The starting design was a nanobody modelled against SoxS from Paracoccus seriniphilus, lying across a strand and neighbouring loops of the target.

Target sequence: MSPTRTRRSFLVQAAALTLTAPALLHHGAQAAVANPPRIDWDATPVRLMMVESKGCIYCEAWRREIGPGYPLSSEGRAAPLLPIDIDGPWPDGLALERRPTITPTFILLRQGVELTRLEGYPGDQFFYPAIALMMTRAGIPTG

Starting nanobody: QVQLVESGGGLVQPGRSLRLSCAASGYTVSSDRTAWYRQAPGKQRELVASISSGGNTYYADSVKGRFTISRDNGKNTVYLQMNSLKPEDTAVYYCNVPLLDYWGQGTQVTVSS

Residues are numbered sequentially along each chain, not by an antibody scheme. The nanobody's CDR1 residue Arg33 formed a salt bridge with target Glu97, while Tyr58 in CDR2 lay against the target's Asp92 to Ala95 loop. The CDR3 backbone hydrogen-bonded to target Arg110, and framework residues reached target Asp40, Gln111 and Val113.

All structures and outcomes here were model predictions, untested by experiment. Every mutation was made in the nanobody, on the best design so far, called the reference.

## Design 1

With Asp32 to Tyr and Arg33 to Ile, the design ranked far above the start for predicted binding and became the reference. Ile33 gave up the salt bridge and packed against target Glu97, Val113 and Glu114, while position 32 stayed free of lasting contact. The pose shifted, adding hydrogen bonds from Gln44 to target Asp42 and from Ser52 to the Glu97 backbone, but breaking Leu99's bond to Arg110. A compact hydrophobe may have suited this surface, although neither mutation was tried alone.

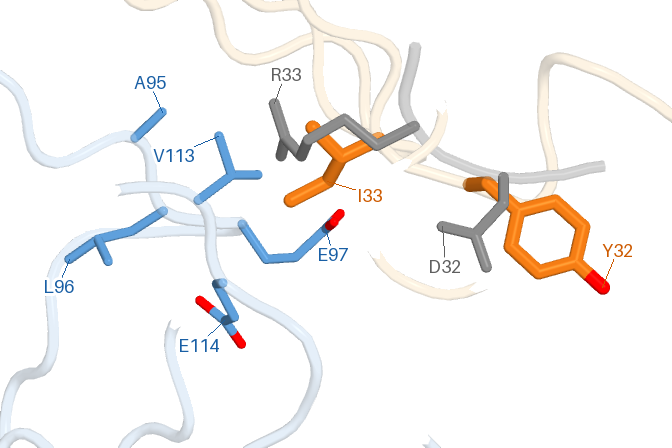
Arg33 to Ile and Asp32 to Tyr with target Glu97, Val113 and Glu114; old side chains are gray, new ones orange and target residues blue. Only one of the repeated predictions is pictured each time, with dashes for its possible hydrogen bonds; a bond that most other predictions lack is treated as absent in the text.

## Design 2

The Pro98 to Ala variant seemed, by prediction, to bind far less strongly than the reference and was discarded. This CDR3 proline had packed on target Val113 and hydrogen-bonded through its backbone to Arg110. No reliable pose emerged, so the contacts offered no explanation.

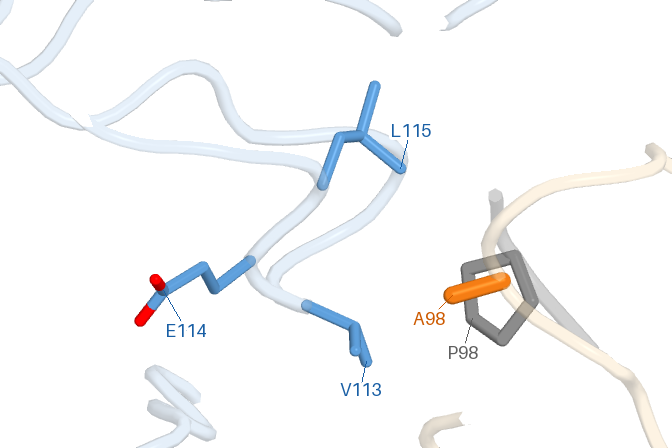
Pro98 to Ala, overlaid on the earlier pose, with target Val113 and Leu115.

## Design 3

For Ser31 to Thr, Gly54 to Ser and Tyr59 to Gln, predicted affinity was higher, and all three were kept. In CDR2, Ser54 retained the backbone hydrogen bond to target Glu97 and added another through its hydroxyl, a natural partner for a carboxylate. That was a plausible but unisolated cause, since position 31 had no persistent contact and 59 still only grazed target Asp92.

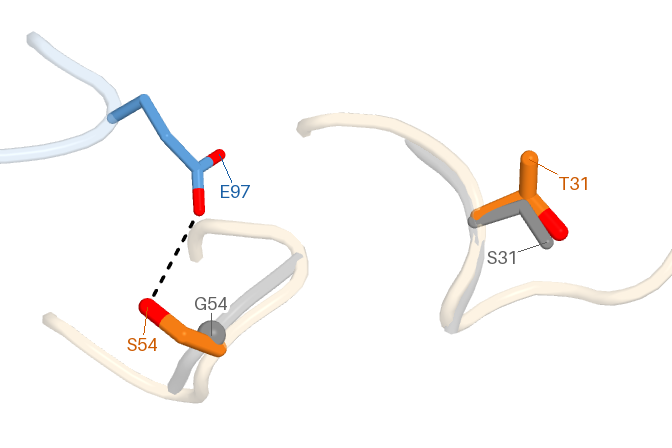
Gly54 to Ser and Ser31 to Thr with target Glu97.

## Design 4

Benchmarked against the reference, Ser50 to Asp, Tyr58 to His and Asp101 to Ser together ranked far lower for predicted binding and were dropped. The complex could not be modelled confidently. Tyr58 had hydrogen-bonded to target Asp92 and the Gly93 backbone, a reach histidine might not match. A new charge beside target Ala95, or lost packing between Asp101 and target Arg110, could also have contributed.

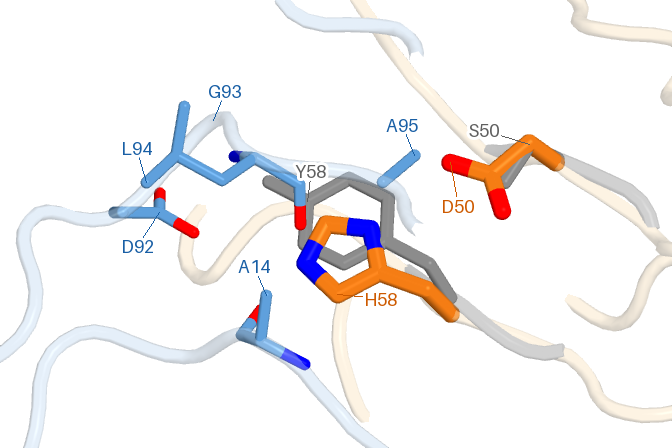
Tyr58 to His and Ser50 to Asp, overlaid on the earlier pose, with target Asp92 to Ala95.

## Design 5

Combining Pro98 to Ala, Leu99 to Val and Tyr102 to Lys appeared to strengthen modelled binding, giving a new reference. Ala98 preserved proline's contacts, Val99 kept target Leu115 but left Ala138, and Lys102 made no stable contact. Ile33 gained packing on target Ala95 and Leu96, while Tyr58 lost some on the nearby loop. Since Ala98 alone had fared so poorly, its effect evidently depended on the accompanying CDR3 mutations.

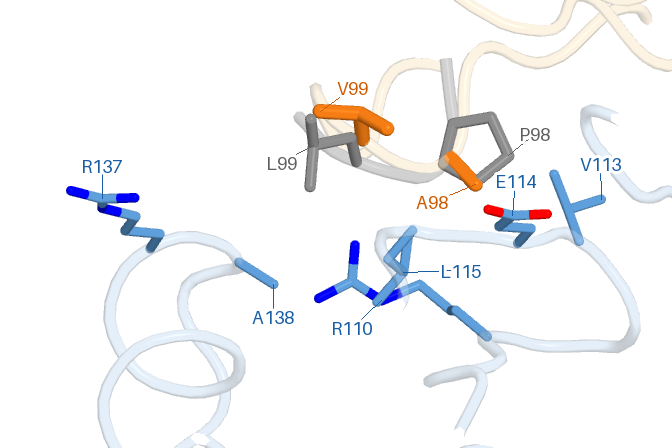
Pro98 to Ala and Leu99 to Val with target Arg110, Val113, Leu115 and Ala138.

## Design 6

Ser50 to Lys gave much lower predicted affinity and was rejected. This CDR2 serine had only brushed target Ala95, yet the variant had no dependable pose. The site probably lacked room for a long, charged side chain.

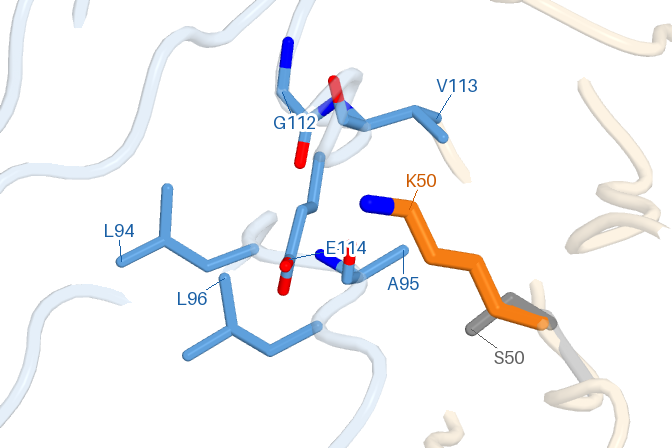
Ser50 to Lys, overlaid on the earlier pose, with target Leu94, Ala95 and Val113.

## Design 7

Ser50 to Tyr with Tyr58 to Pro ranked far below the reference for computed binding and was set aside. No trustworthy pose was found. Proline could not supply the hydroxyl that Tyr58 had offered the target's Asp92 loop, and a ring at 50 may have crowded target Ala95.

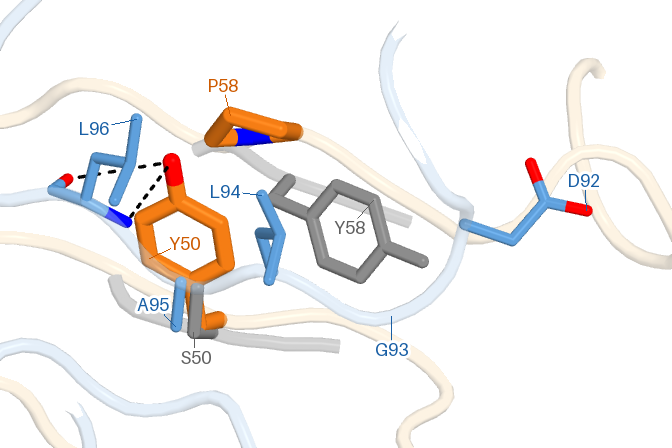
Tyr58 to Pro and Ser50 to Tyr with target Asp92 to Leu96.

## Design 8

With Ser52 to Tyr, Ala98 to Trp and Asp101 to Glu, modelled binding seemed much weaker, and the reference stood. The original residues had touched target Glu97, Val113 and Arg110, respectively. Tryptophan may have been too large beside Val113, but the uncertain pose left the cause open.

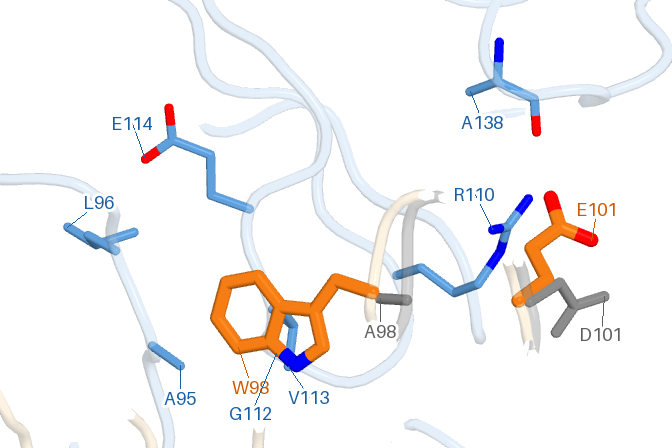
Ala98 to Trp and Asp101 to Glu, overlaid on the earlier pose, with target Arg110 and Val113.

## Design 9

For Ala98 to Pro, predicted affinity was far lower, so alanine stayed. Proline made the same local contacts, but the pose moved. Ile33 lost target Ala95 and Leu96, and Leu47 replaced Tyr37 against target Val113. With Val99 and Lys102 present, the rigid ring may have seated the nanobody less well.

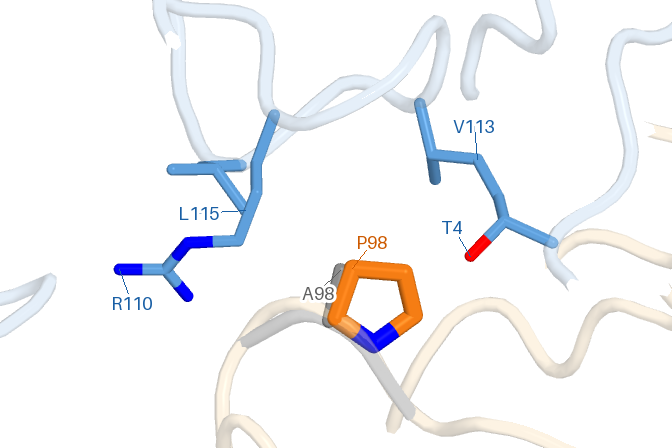
Ala98 to Pro, with the old binder overlaid on the new pose, beside target Arg110 and Val113.

## Design 10

Against the reference, Ile33 to Tyr with Asp101 to Gln ranked much lower for predicted binding and was discarded. Its placement was unreliable. Ile33 had fitted against target Ala95, Leu96, Glu97 and Val113, where an aromatic ring may have been too bulky, although the mutation beside target Arg110 could equally have mattered.

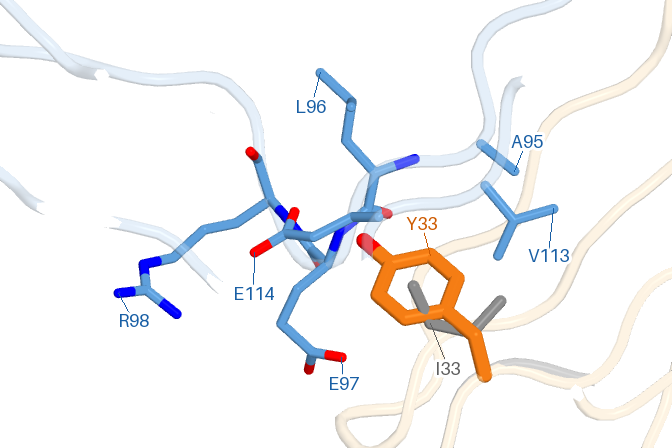
Ile33 to Tyr, overlaid on the earlier pose, with target Ala95 to Glu97 and Val113.

## Design 11

The variant carrying Ser54 to Gly, Ala98 to Pro and Val99 to Tyr was expected to bind about as strongly as the reference, which was retained. Gly54 lost the side-chain hydrogen bond to target Glu97, and Pro98 kept alanine's contacts. Tyr99 held target Leu115, reached Ala138 and hydrogen-bonded to the Arg137 backbone. Those gains perhaps offset the cost of proline.

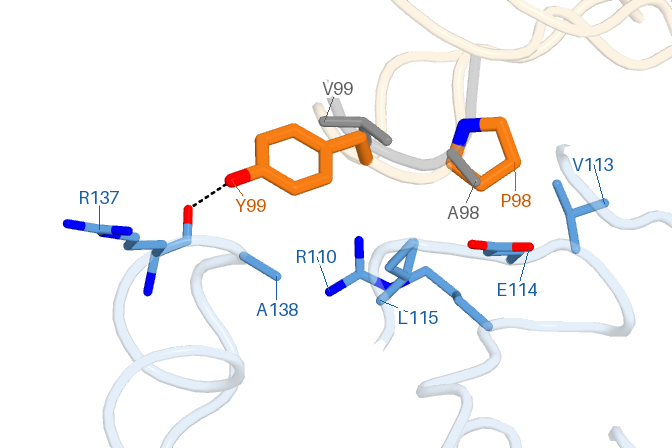
Ala98 to Pro and Val99 to Tyr with target Leu115, Arg137 and Ala138.

## Design 12

Ser50 to Ala raised predicted affinity and became the reference. Alanine, like serine, scarcely met target Ala95. Around it, Tyr58 regained Ala95 and Leu47 regained Val113, while Ile33, Tyr37 and Leu47 each gave up other packing. Removing a hydroxyl from largely nonpolar surroundings may have helped, although the contacts did not settle this.

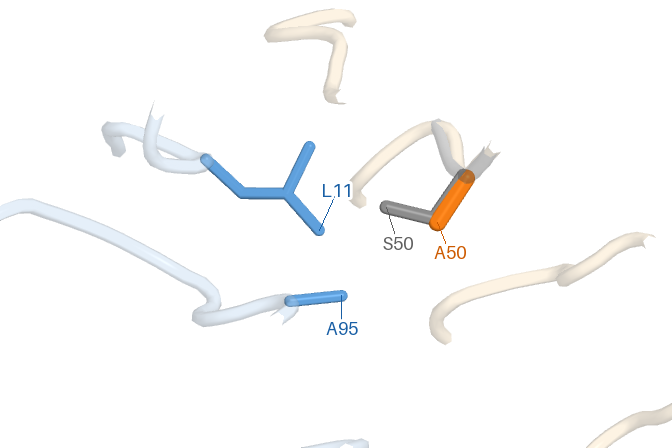
Ser50 to Ala, with the old binder overlaid on the new pose, beside target Leu11 and Ala95.

## Design 13

Benchmarked against the reference, Ser52 to Arg ranked lower for predicted binding and was not kept. Arginine still packed on target Glu97 and added a hydrogen bond to the Leu96 backbone, but formed no salt bridge. Ile33 lost its contact with Leu96, suggesting that the longer side chain disturbed neighbouring packing.

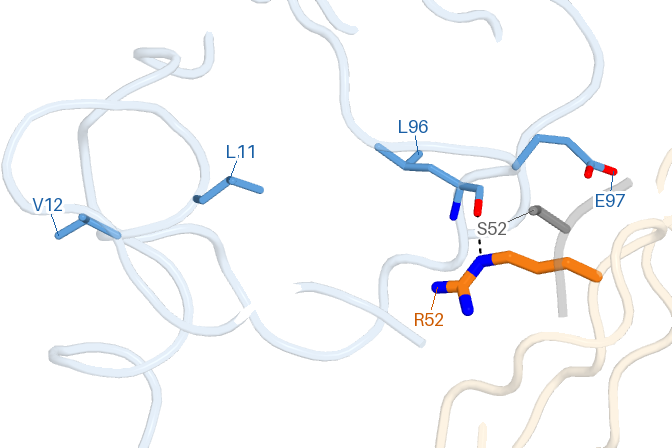
Ser52 to Arg with target Leu96 and Glu97.

## Design 14

Asn56 to Gly, Tyr58 to Gly and Ala98 to Leu together seemed to weaken modelled binding greatly and were dropped. No convincing pose remained. Asn56 had only skimmed target Glu97, so likelier causes were the loss of Tyr58's ring from the target loop or added bulk against target Val113.

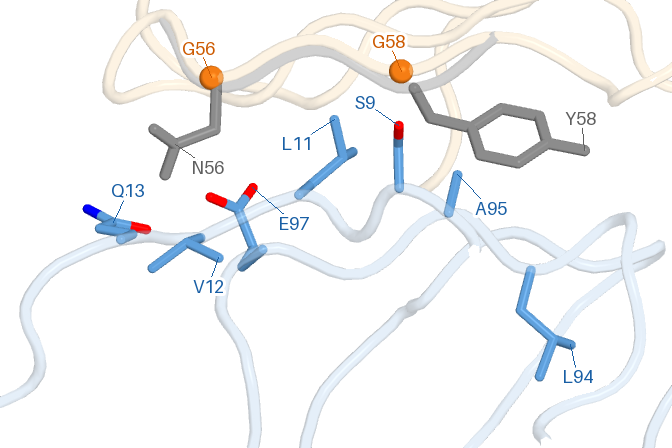
Tyr58 to Gly and Asn56 to Gly, overlaid on the earlier pose, with target Leu94, Ala95 and Glu97.

## Design 15

For Tyr32 to Phe, Ala50 to Leu and Ser52 to Leu, predicted affinity was much lower, leaving the reference unchanged. The pose was unresolved. Tyr32 had made no lasting contact, whereas the leucines replaced small residues facing target Ala95 and Glu97, so crowding was plausible.

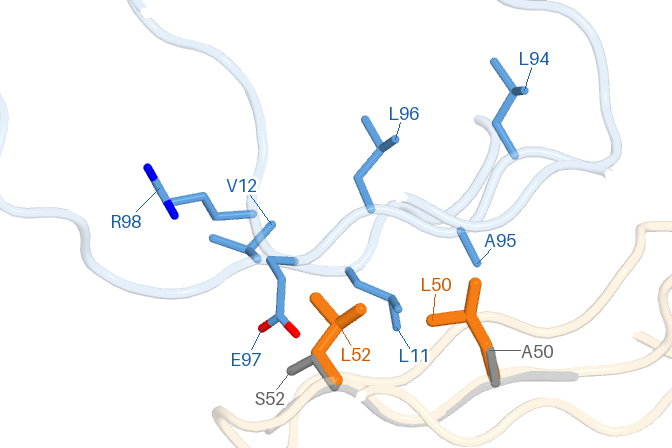
Ser52 to Leu and Ala50 to Leu, overlaid on the earlier pose, with target Ala95 to Glu97.

## Design 16

With Ile33 to Val, Ala35 to Ser and Ser52 to Tyr, the design ranked below the reference for computed binding and was rejected. Tyr52 spread over target Ala95 to Glu97 and hydrogen-bonded to the Ala95 and Glu114 backbones. However, the pose shifted, Val33 lost target Leu96, and Ser53 lost its backbone bond to Glu97. Position 35 remained marginal. The new contacts apparently did not repay those displaced.

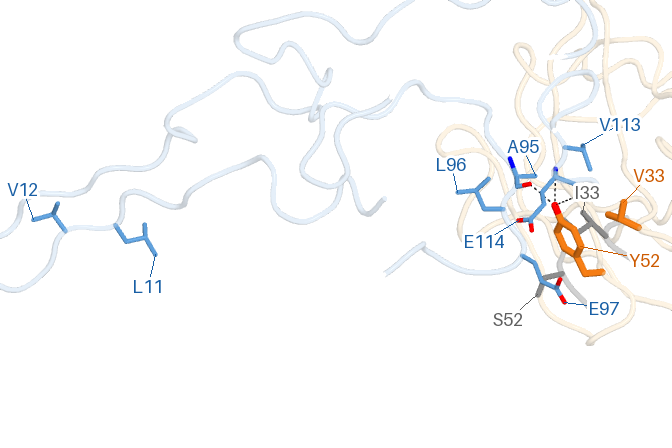
Ser52 to Tyr and Ile33 to Val with target Ala95 to Glu97, Val113 and Glu114.

## Design 17

The Tyr32 to His, Ser53 to Gly and Ser54 to Glu variant appeared, by prediction, to bind less strongly and was not adopted. Glu54 formed a salt bridge with target Arg98 but also brought its negative charge close to Glu97, to which Gly53 could offer no hydroxyl. Val99 lost target Leu115, and position 32 stayed uninvolved. Repulsion and lost contacts may have outweighed the bridge.

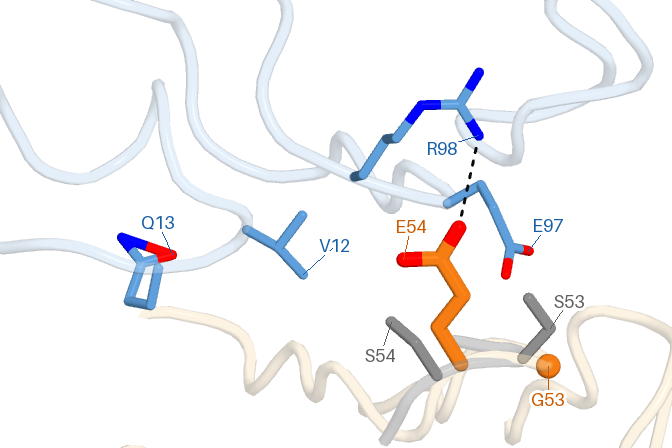
Ser54 to Glu and Ser53 to Gly with target Glu97 and Arg98.

## The final design

Design 12 was the best overall, with a confidently modelled interface and predicted binding far above the start. It carried Thr31, Tyr32, Ile33, Ala50, Ser54, Gln59, Ala98, Val99 and Lys102.

Final sequence: QVQLVESGGGLVQPGRSLRLSCAASGYTVSTYITAWYRQAPGKQRELVAAISSSGNTYQADSVKGRFTISRDNGKNTVYLQMNSLKPEDTAVYYCNVAVLDKWGQGTQVTVSS

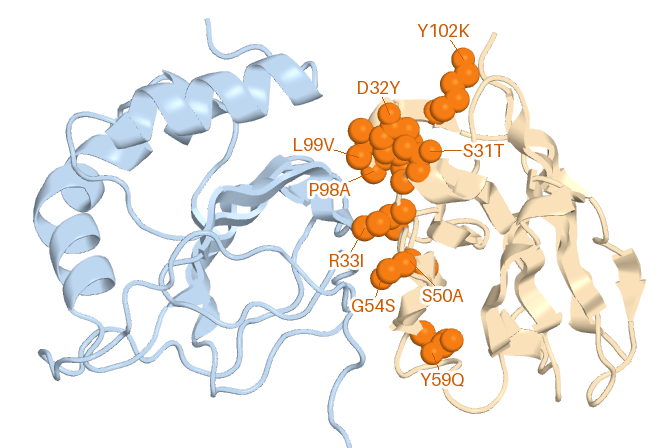
The final complex, with the target pale blue, the binder pale orange and side chains that differ from the start as orange spheres.

The predictions favored compact nonpolar residues on the binder: Ile33 against target Leu96 and Val113, Ala50 beside Ala95, and Ala98 with Val99 against Val113 and Leu115. The preference at 98 depended on the rest of CDR3. Small hydroxyl-bearing residues at 52 to 54 suited target Glu97, and Tyr58 supplied both ring packing and hydrogen bonds along the Asp92 loop. Framework Tyr37, Gln44 and Leu47 completed the interface at target Gln111, Asp40 and Asp42, and Gly93 and Val113, respectively.

The predictions disfavored bulk or charge at 50, large residues at 52, and probably bulk at 33 or 98 and an acid next to target Glu97. Every design that replaced Tyr58 or Asp101 fared poorly, although neither was mutated alone. Preserving a close fit generally served better than reaching for additional contacts.